# Fitting a helical minibinder to a MarR regulator

The surface in question is a mostly helical patch on a MarR family transcriptional regulator from Eubacteriales Family XII. Incertae Sedis. It mixes charged side chains with aromatic and aliphatic ones, and takes in a few loop residues.

The target sequence, possibly one domain of the protein: MEPKKEVLNHLLVVMFNQILNIEEKALKKGPYKNLTLGELHVIEAIGYDATLTMSTIATKLDVTVGTLTIAMNNLVKKGYVSRVRSETDRRVVLICLTDLGQEAFMHHSAFHKEMINFTLSVLNPEEGDVLIRALEKMTAYFNQKYLE

The starting 94-residue minibinder: SDERPRRVARRAAEDILRLGERFYRLVDEFQRTRSRRERRRIRREVDDVHMMLFQYFALYFYAMEQIGEEGSEDARRIAALAKRISRRYNEVLQ

Predicted starting complex, target first:
């Protein structure tokens, strides 16, 4: 294996772990301490103003509906999520964020945007452009290889 | 037309002012404290408040952008406070 590829793989793992650690620290020191990081990612997957089925959300998160059900029940109990029956098909249950869930979504989106902006500020524009192109190519390759 | 971003910005600004006052009190206490153990404790509290402030500044400007008021006088006043807090932190804790 090329030494460059081994170094890049290691750096990506380290960076992702560091980002997750920062997100967890921010969660503990913010207004939504009763959420786990996993629950916050479910809120993200539901979307600010969307209504989605459990299966759609589970697919977005690459988890089973069973696993998602546990997190979703907790989010409903905590007041971040609502379940609504479709008026056109009473058998269909739809998921959406409550007012509190939308505020949590906005808080997390704002933090995440600013964290990325701060992180990228250490790069000059040429370094940033190269990184973006490299990540786009890698993402496209993985999507083609593993999602088809 | 969504009033939620405006409400969010208002509440974030209130938290910024409250946490900013606490930040300045803690930094002043840190400067006057000689005990190494007490300075470490106060330093942790300053860092925690600073992380909270970072989040609420981010939220404030994100919400103001949603309603097109990121260039308003209120936004400029909050931005000036962010600069002053950052300068004070670097002056005393660096």
């Amino acid at each position: 294996m090329e030494p460059k590829k081994e170094v890049l793989n290691h750096l990506l793992v380290v960076m992702f772990n560091q980002i997750l650690n920062i997100e967890e620290k921010a969660l503990k020191k913010g207004p939504y301490k009763n959420l786990t990081l996993g629950e916050l990612h479910v809120i993200e997957a539901i979307g600010y103003d969307a209504t989605l089925t459990m299966s759609t959300i589970a697919t977005k998160l690459d988890v089973t509906v069973g696993t998602l059900t546990i997190a979703m029940n907790n989010l409903v109990k905590k007041g971040y999520v609502s379940r609504v029956r479709s008026e056109t098909d009473r058998r269909v249950v739809l998921i959406c964020l409550t007012d509190l869930g939308q505020e949590a979504f906005m808080h997390h989106s704002a933090f995440h945007k600013e964290m990325i902006n701060f992180t990228l500020s250490v790069l000059n524009p040429e370094e940033g452009d190269v990184l973006i192109r490299a990540l786009e190519k890698m993402t496209a390759y993985f999507n083609q290889k593993y999602l088809e | 037309s969504d009033e939620r971003p405006r409400r969010v910005a208002r509440r974030a600004a209130e938290d910024i002012l409250r946490l900013g006052e606490r930040f300045y009190r803690l930094v002043d206490e840190f400067q006057r404290t000689r005990s190494r153990r007490e300075r470490r404790r106060i330093r942790r509290e300053v860092d925690d408040v600073h992380m909270m402030l970072f989040q609420y500044f981010a939220l404030y400007f994100y919400a103001m952008e949603q309603i097109g008021e990121e260039g308003s006088e209120d936004a400029r006043r909050i931005a000036a406070l962010a600069k002053r807090i950052s300068r004070r932190y670097n002056e005393v804790l660096q």

Every structure here is a prediction, and every verdict on binding is drawn from those predictions, with nothing measured. Substitutions are always in the binder, and each candidate is built from and compared with the incumbent, the best design so far. The starting design has no reliable pose on the target.

## 1. What do R7N, R11H and D48Y do?

Two arginines leave binder helix 1, and an aspartate in helix 2 becomes aromatic. None has known contacts. The candidate underperforms in silico and is dropped. Its pose is also uncertain, so contacts offer no explanation.

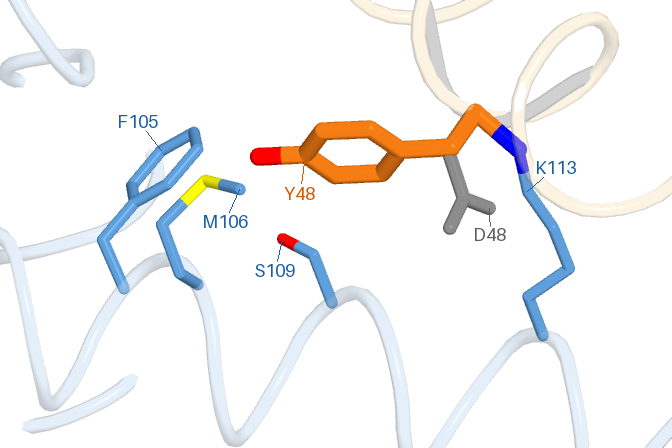
D48Y overlaid near target F105, M106, S109 and K113, with the old side chain gray, the new one orange and target residues blue. Only one of the repeated predictions is pictured each time, with dashes for its possible hydrogen bonds; the text goes by what most predictions agree on, which may be fewer bonds.

## 2. How do R11K, Y56R and L59Q fare?

This set keeps a positive charge in helix 1 and makes two helix 2 positions more polar, again with no established contacts to lose. It is predicted to be deleterious. No dependable pose emerges, and the starting design stays.

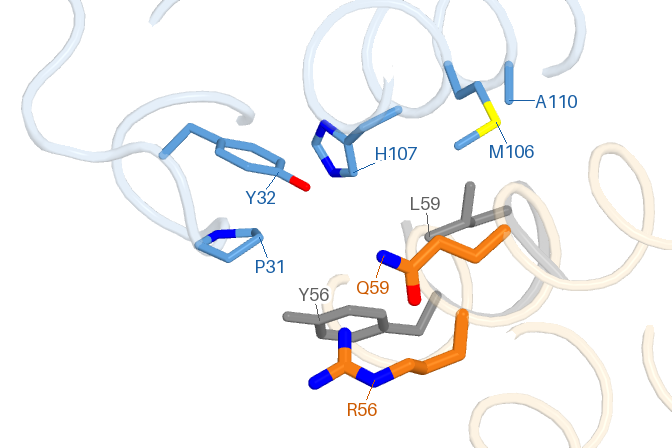
L59Q and Y56R near target P31, Y32, M106, H107 and A110.

## 3. What about R4F, V8F and A12R?

These positions, so far without known partners, lie along one face of helix 1. The candidate outperforms the start in silico and becomes the incumbent.

A defined pose appears. Binder F4 rests against target Y48, Q102 and M106, F8 against E103 and M106, and R12 forms a salt bridge with E103. The rings probably supply a nonpolar surface for the methionine, though credit belongs to the set.

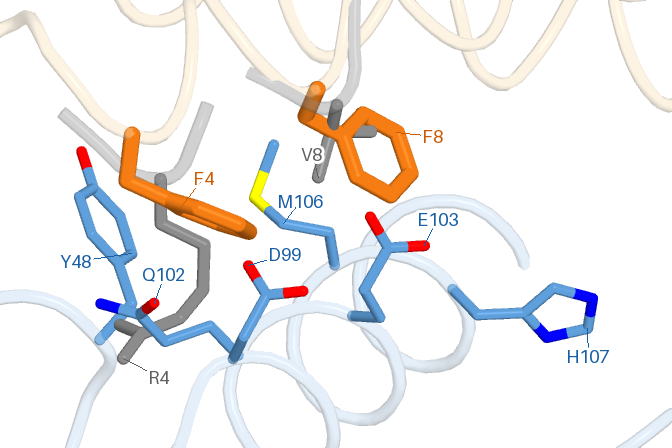
R4F and V8F overlaid near target Y48, Q102, E103 and M106.

## 4. What follows from R7V, F8Y, A63E and Q66N?

Binder R7 pairs with target D99, and F8 lies on E103 and M106, while A63 and Q66 in helix 2 only graze M106. The candidate underperforms badly in silico, losing the defined pose, and is discarded. The missing charge pair or the added hydroxyl could be responsible, but the substitutions cannot be separated.

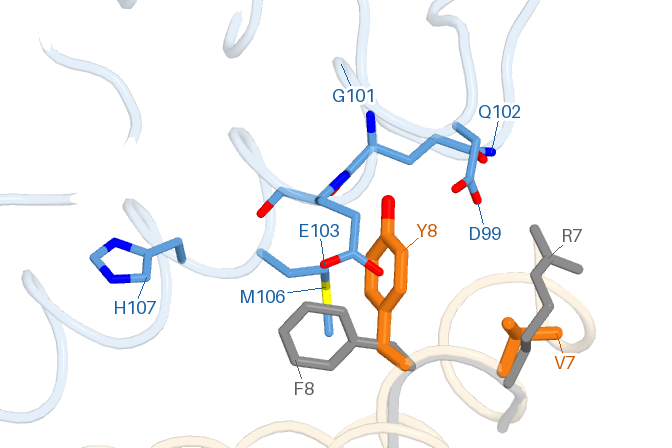
F8Y and R7V overlaid near target D99, E103, M106 and H107.

## 5. And F8H alone?

A smaller, more polar ring replaces the phenylalanine on target E103 and M106. The predicted effect is strongly deleterious, and the pose becomes unreliable. This spot seems to need a large nonpolar side chain, so F8 stays.

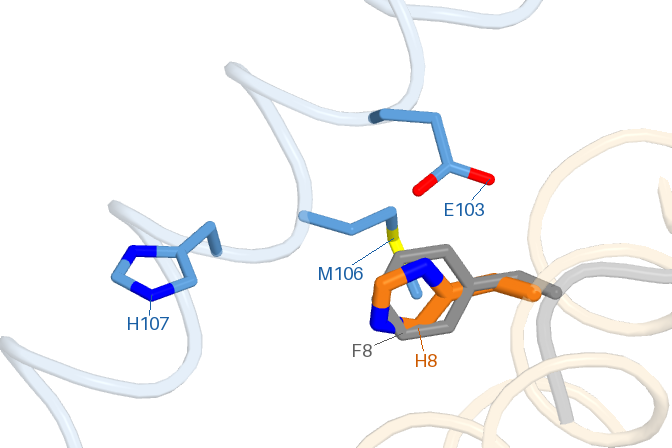
F8H overlaid near target E103, M106 and H107.

## 6. What does P5L change?

Binder P5, near the start of helix 1, touches target Y48. Leucine is predicted to be highly deleterious, leaving no trustworthy pose. Proline is retained; its compact ring may fit better or help shape the helix's first turn.

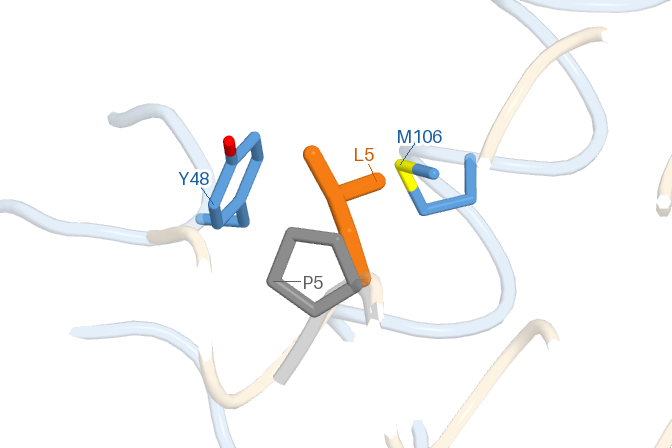
P5L overlaid near target Y48 and M106.

## 7. What happens with L59A?

Binder L59 in helix 2 leans on target H107. Trimming it to alanine is predicted to be beneficial, and the substitution is kept.

A59 still touches H107, but the binder shifts. Its F8 now reaches H107, F4 meets E103, and R12 hydrogen-bonds to target Y32. Lost are the links from binder S1, P5 and R11 to target D49, Y48 and D99, respectively. Less bulk plausibly lets the helices settle into a better fit.

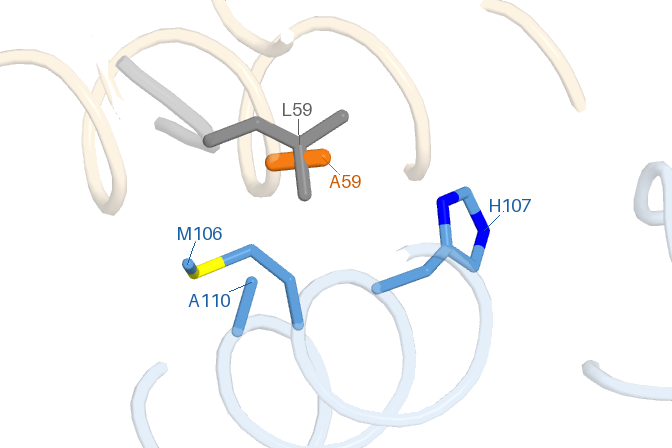
L59A near target M106, H107 and A110.

## 8. How does M51F compare?

Binder M51 in helix 2 contacts target K29. The phenylalanine candidate outperforms the incumbent in silico and replaces it.

The ring spans target K25, A26, K29 and F111, while binder Q55 gains contact with F111 and a hydrogen bond to the K29 backbone. Lysines have long hydrocarbon stems, so this patch is probably greasier than its charges suggest.

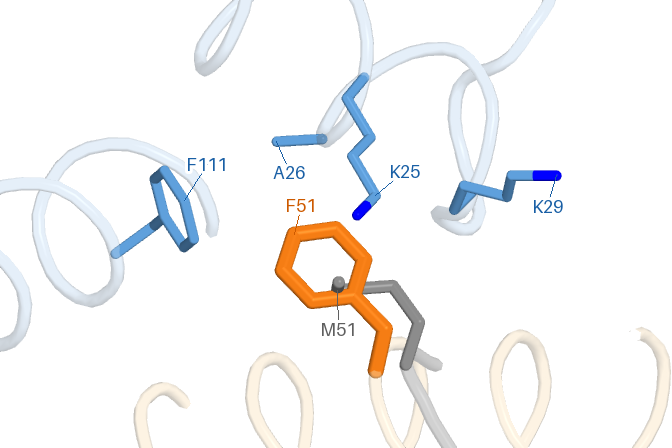
M51F near target K25, A26, K29 and F111.

## 9. What comes of R10E, R11K, M52L and F61K?

Binder R11 forms a salt bridge with target E103, M52 brushes K29, and R10 and F61 have no consistent partners. Together the substitutions are predicted to be beneficial, and all carry forward.

K11 keeps the E103 pairing, L52 touches target G30, and K61 gains a salt bridge with E114. E10 makes no lasting contact, and the Q55 bond to K29 and the A59 contact with H107 disappear. The new charge pair is a plausible contributor, but it is not tested alone.

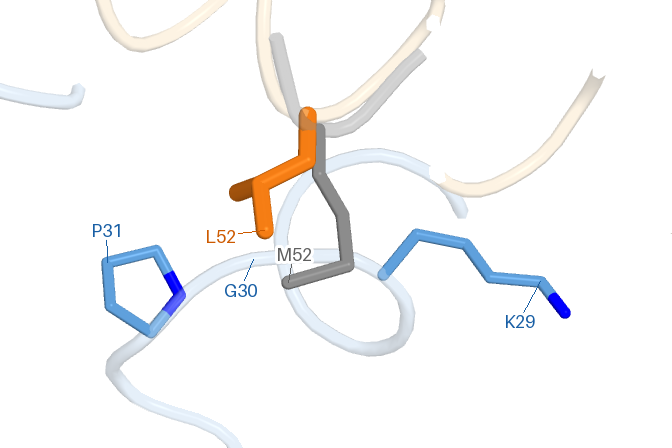
M52L near target K29, G30 and P31.

## 10. Do Q31E, T33A and S86A matter?

These binder residues sit in helix 1, a loop and helix 3, without steady target contacts. The predicted effect is neutral, so the incumbent stands. The replacements also stay off the interface, which likely explains the result.

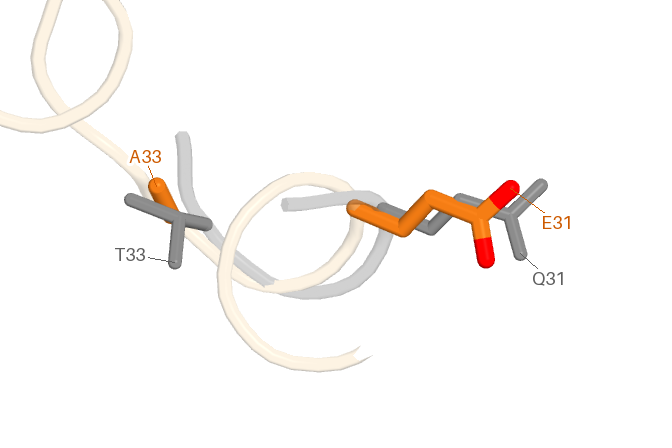
Q31E and T33A, with no target residue close enough to draw.

## 11. What is the effect of R7K?

Binder R7 pairs with target D99. Lysine performs about equally in silico and preserves the salt bridge, suggesting that either positive side chain serves. The incumbent keeps its arginine.

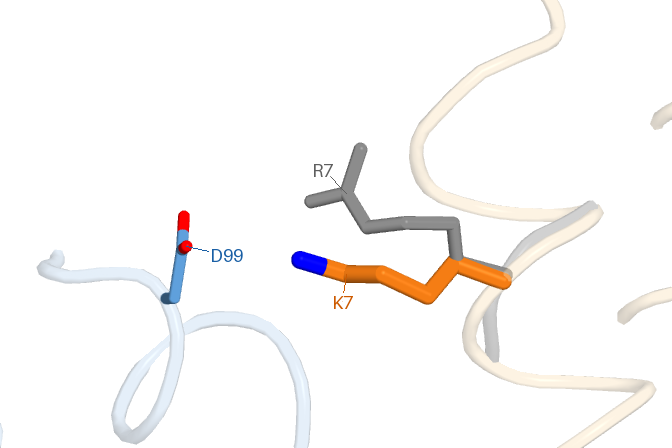
R7K beside target D99.

## 12. What about L52D, Q55N, A58D and Q66E?

In binder helix 2, L52 touches target G30, and A58 sits against A110 and E114. Q55 contacts A26 and F111 and hydrogen-bonds to H107 and the A26 backbone, while Q66 has no regular partner.

The candidate underperforms severely in silico, with no credible pose, and is set aside. Aspartate at 58 may be repelled by target E114, and asparagine may be too short for glutamine's bonds, but neither idea is isolated.

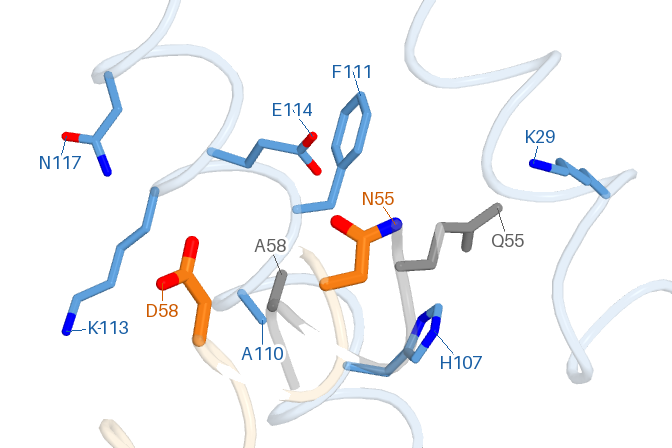
Q55N and A58D near target H107, A110, F111 and E114.

## 13. How do F4L, L17A and R44E perform?

Binder F4 covers target Y48, Q102, E103 and M106, whereas L17 in helix 1 and R44 in helix 2 make no stable contact. The trio is predicted to be beneficial and is adopted.

L4 lies on target D99, Q102 and E103, while A17 and E44 remain off the interface. Binder L52 loses target G30, and binder Y62 loses K113. These contacts do not explain the gain.

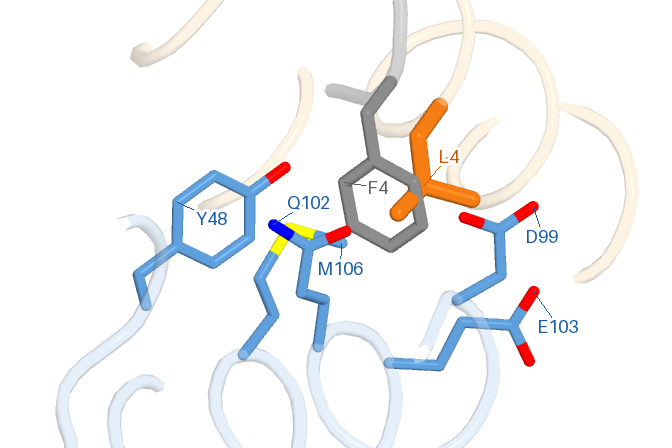
F4L near target Y48, D99, Q102, E103 and M106.

## 14. What does F51E do?

An acid replaces the ring on target K25, A26, K29 and F111. It underperforms in silico and is not kept.

E51 touches only K29, without a salt bridge. Binder F54 also loses target F111 and E114, and helix 1 contacts rearrange. Nonpolar coverage apparently matters more here than an opposite charge near the lysines.

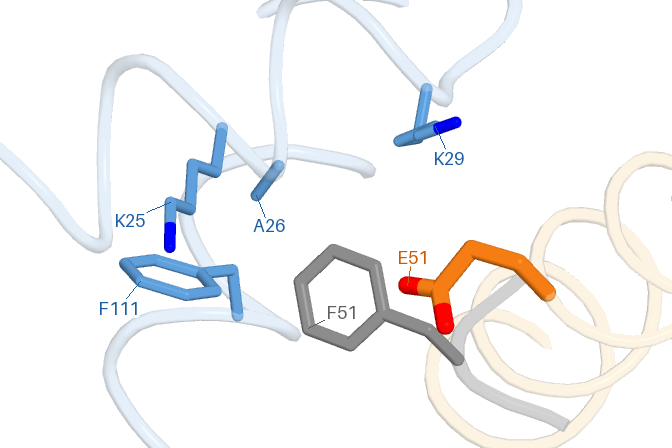
F51E near target K25, A26, K29 and F111.

## 15. What does F51L do?

This time an aliphatic side chain replaces the same ring. The change is predicted to be neutral, and F51 stays. Leucine still reaches target K25 and F111, which methionine and glutamate do not, so covering that pair may matter more than aromaticity.

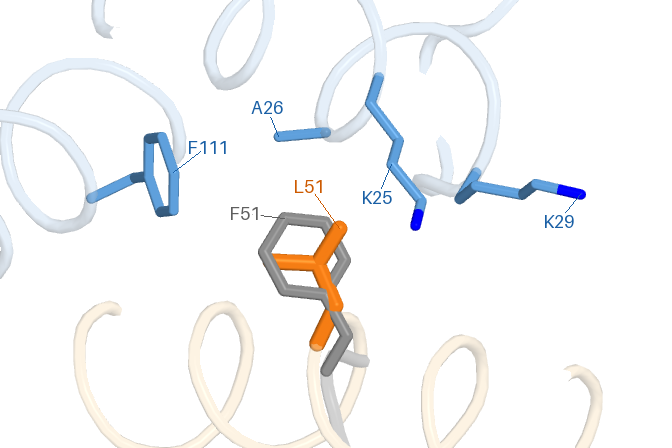
F51L near target K25, A26, K29 and F111.

## What this target asks of a binder

The best design overall is candidate 13: SDELPRRFAEKRAEDIARLGERFYRLVDEFQRTRSRRERRRIREEVDDVHFLLFQYFAAYKYAMEQIGEEGSEDARRIAALAKRISRRYNEVLQ

It carries R4L, V8F, R10E, R11K, A12R, L17A, R44E, M51F, M52L, L59A and F61K. It far outperforms the start in silico, with a confidently predicted interface.

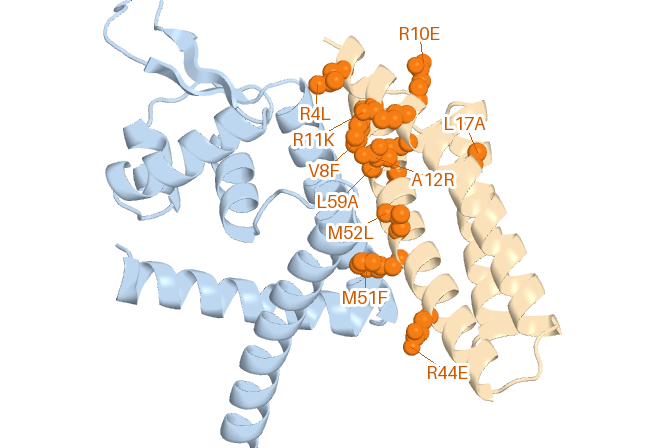
The final complex, with the target pale blue, the binder pale orange and side chains that differ from the start as orange spheres.

On binder helix 1, the predictions favor F8 against target E103, M106 and H107, with P5 on M106 and a hydrophobic residue at 4. Position 7 takes arginine or lysine opposite target D99, and binder R12 hydrogen-bonds to Y32.

On helix 2, they favor phenylalanine or leucine at 51, over target K25 and F111, and a small residue at 59. The modelled interface also places binder F54, Q55, Y56, A58 and Y62 along the target's H107 to E114 stretch. Binder D48, K61 and E65 pair with target K29, E114 and K113, although none of these pairs is tested singly.

The predictions argue against histidine at binder position 8, leucine at 5, a return to leucine at 59 and glutamate at 51. Less certainly, they also disfavor crowding acids onto the contact face of helix 2.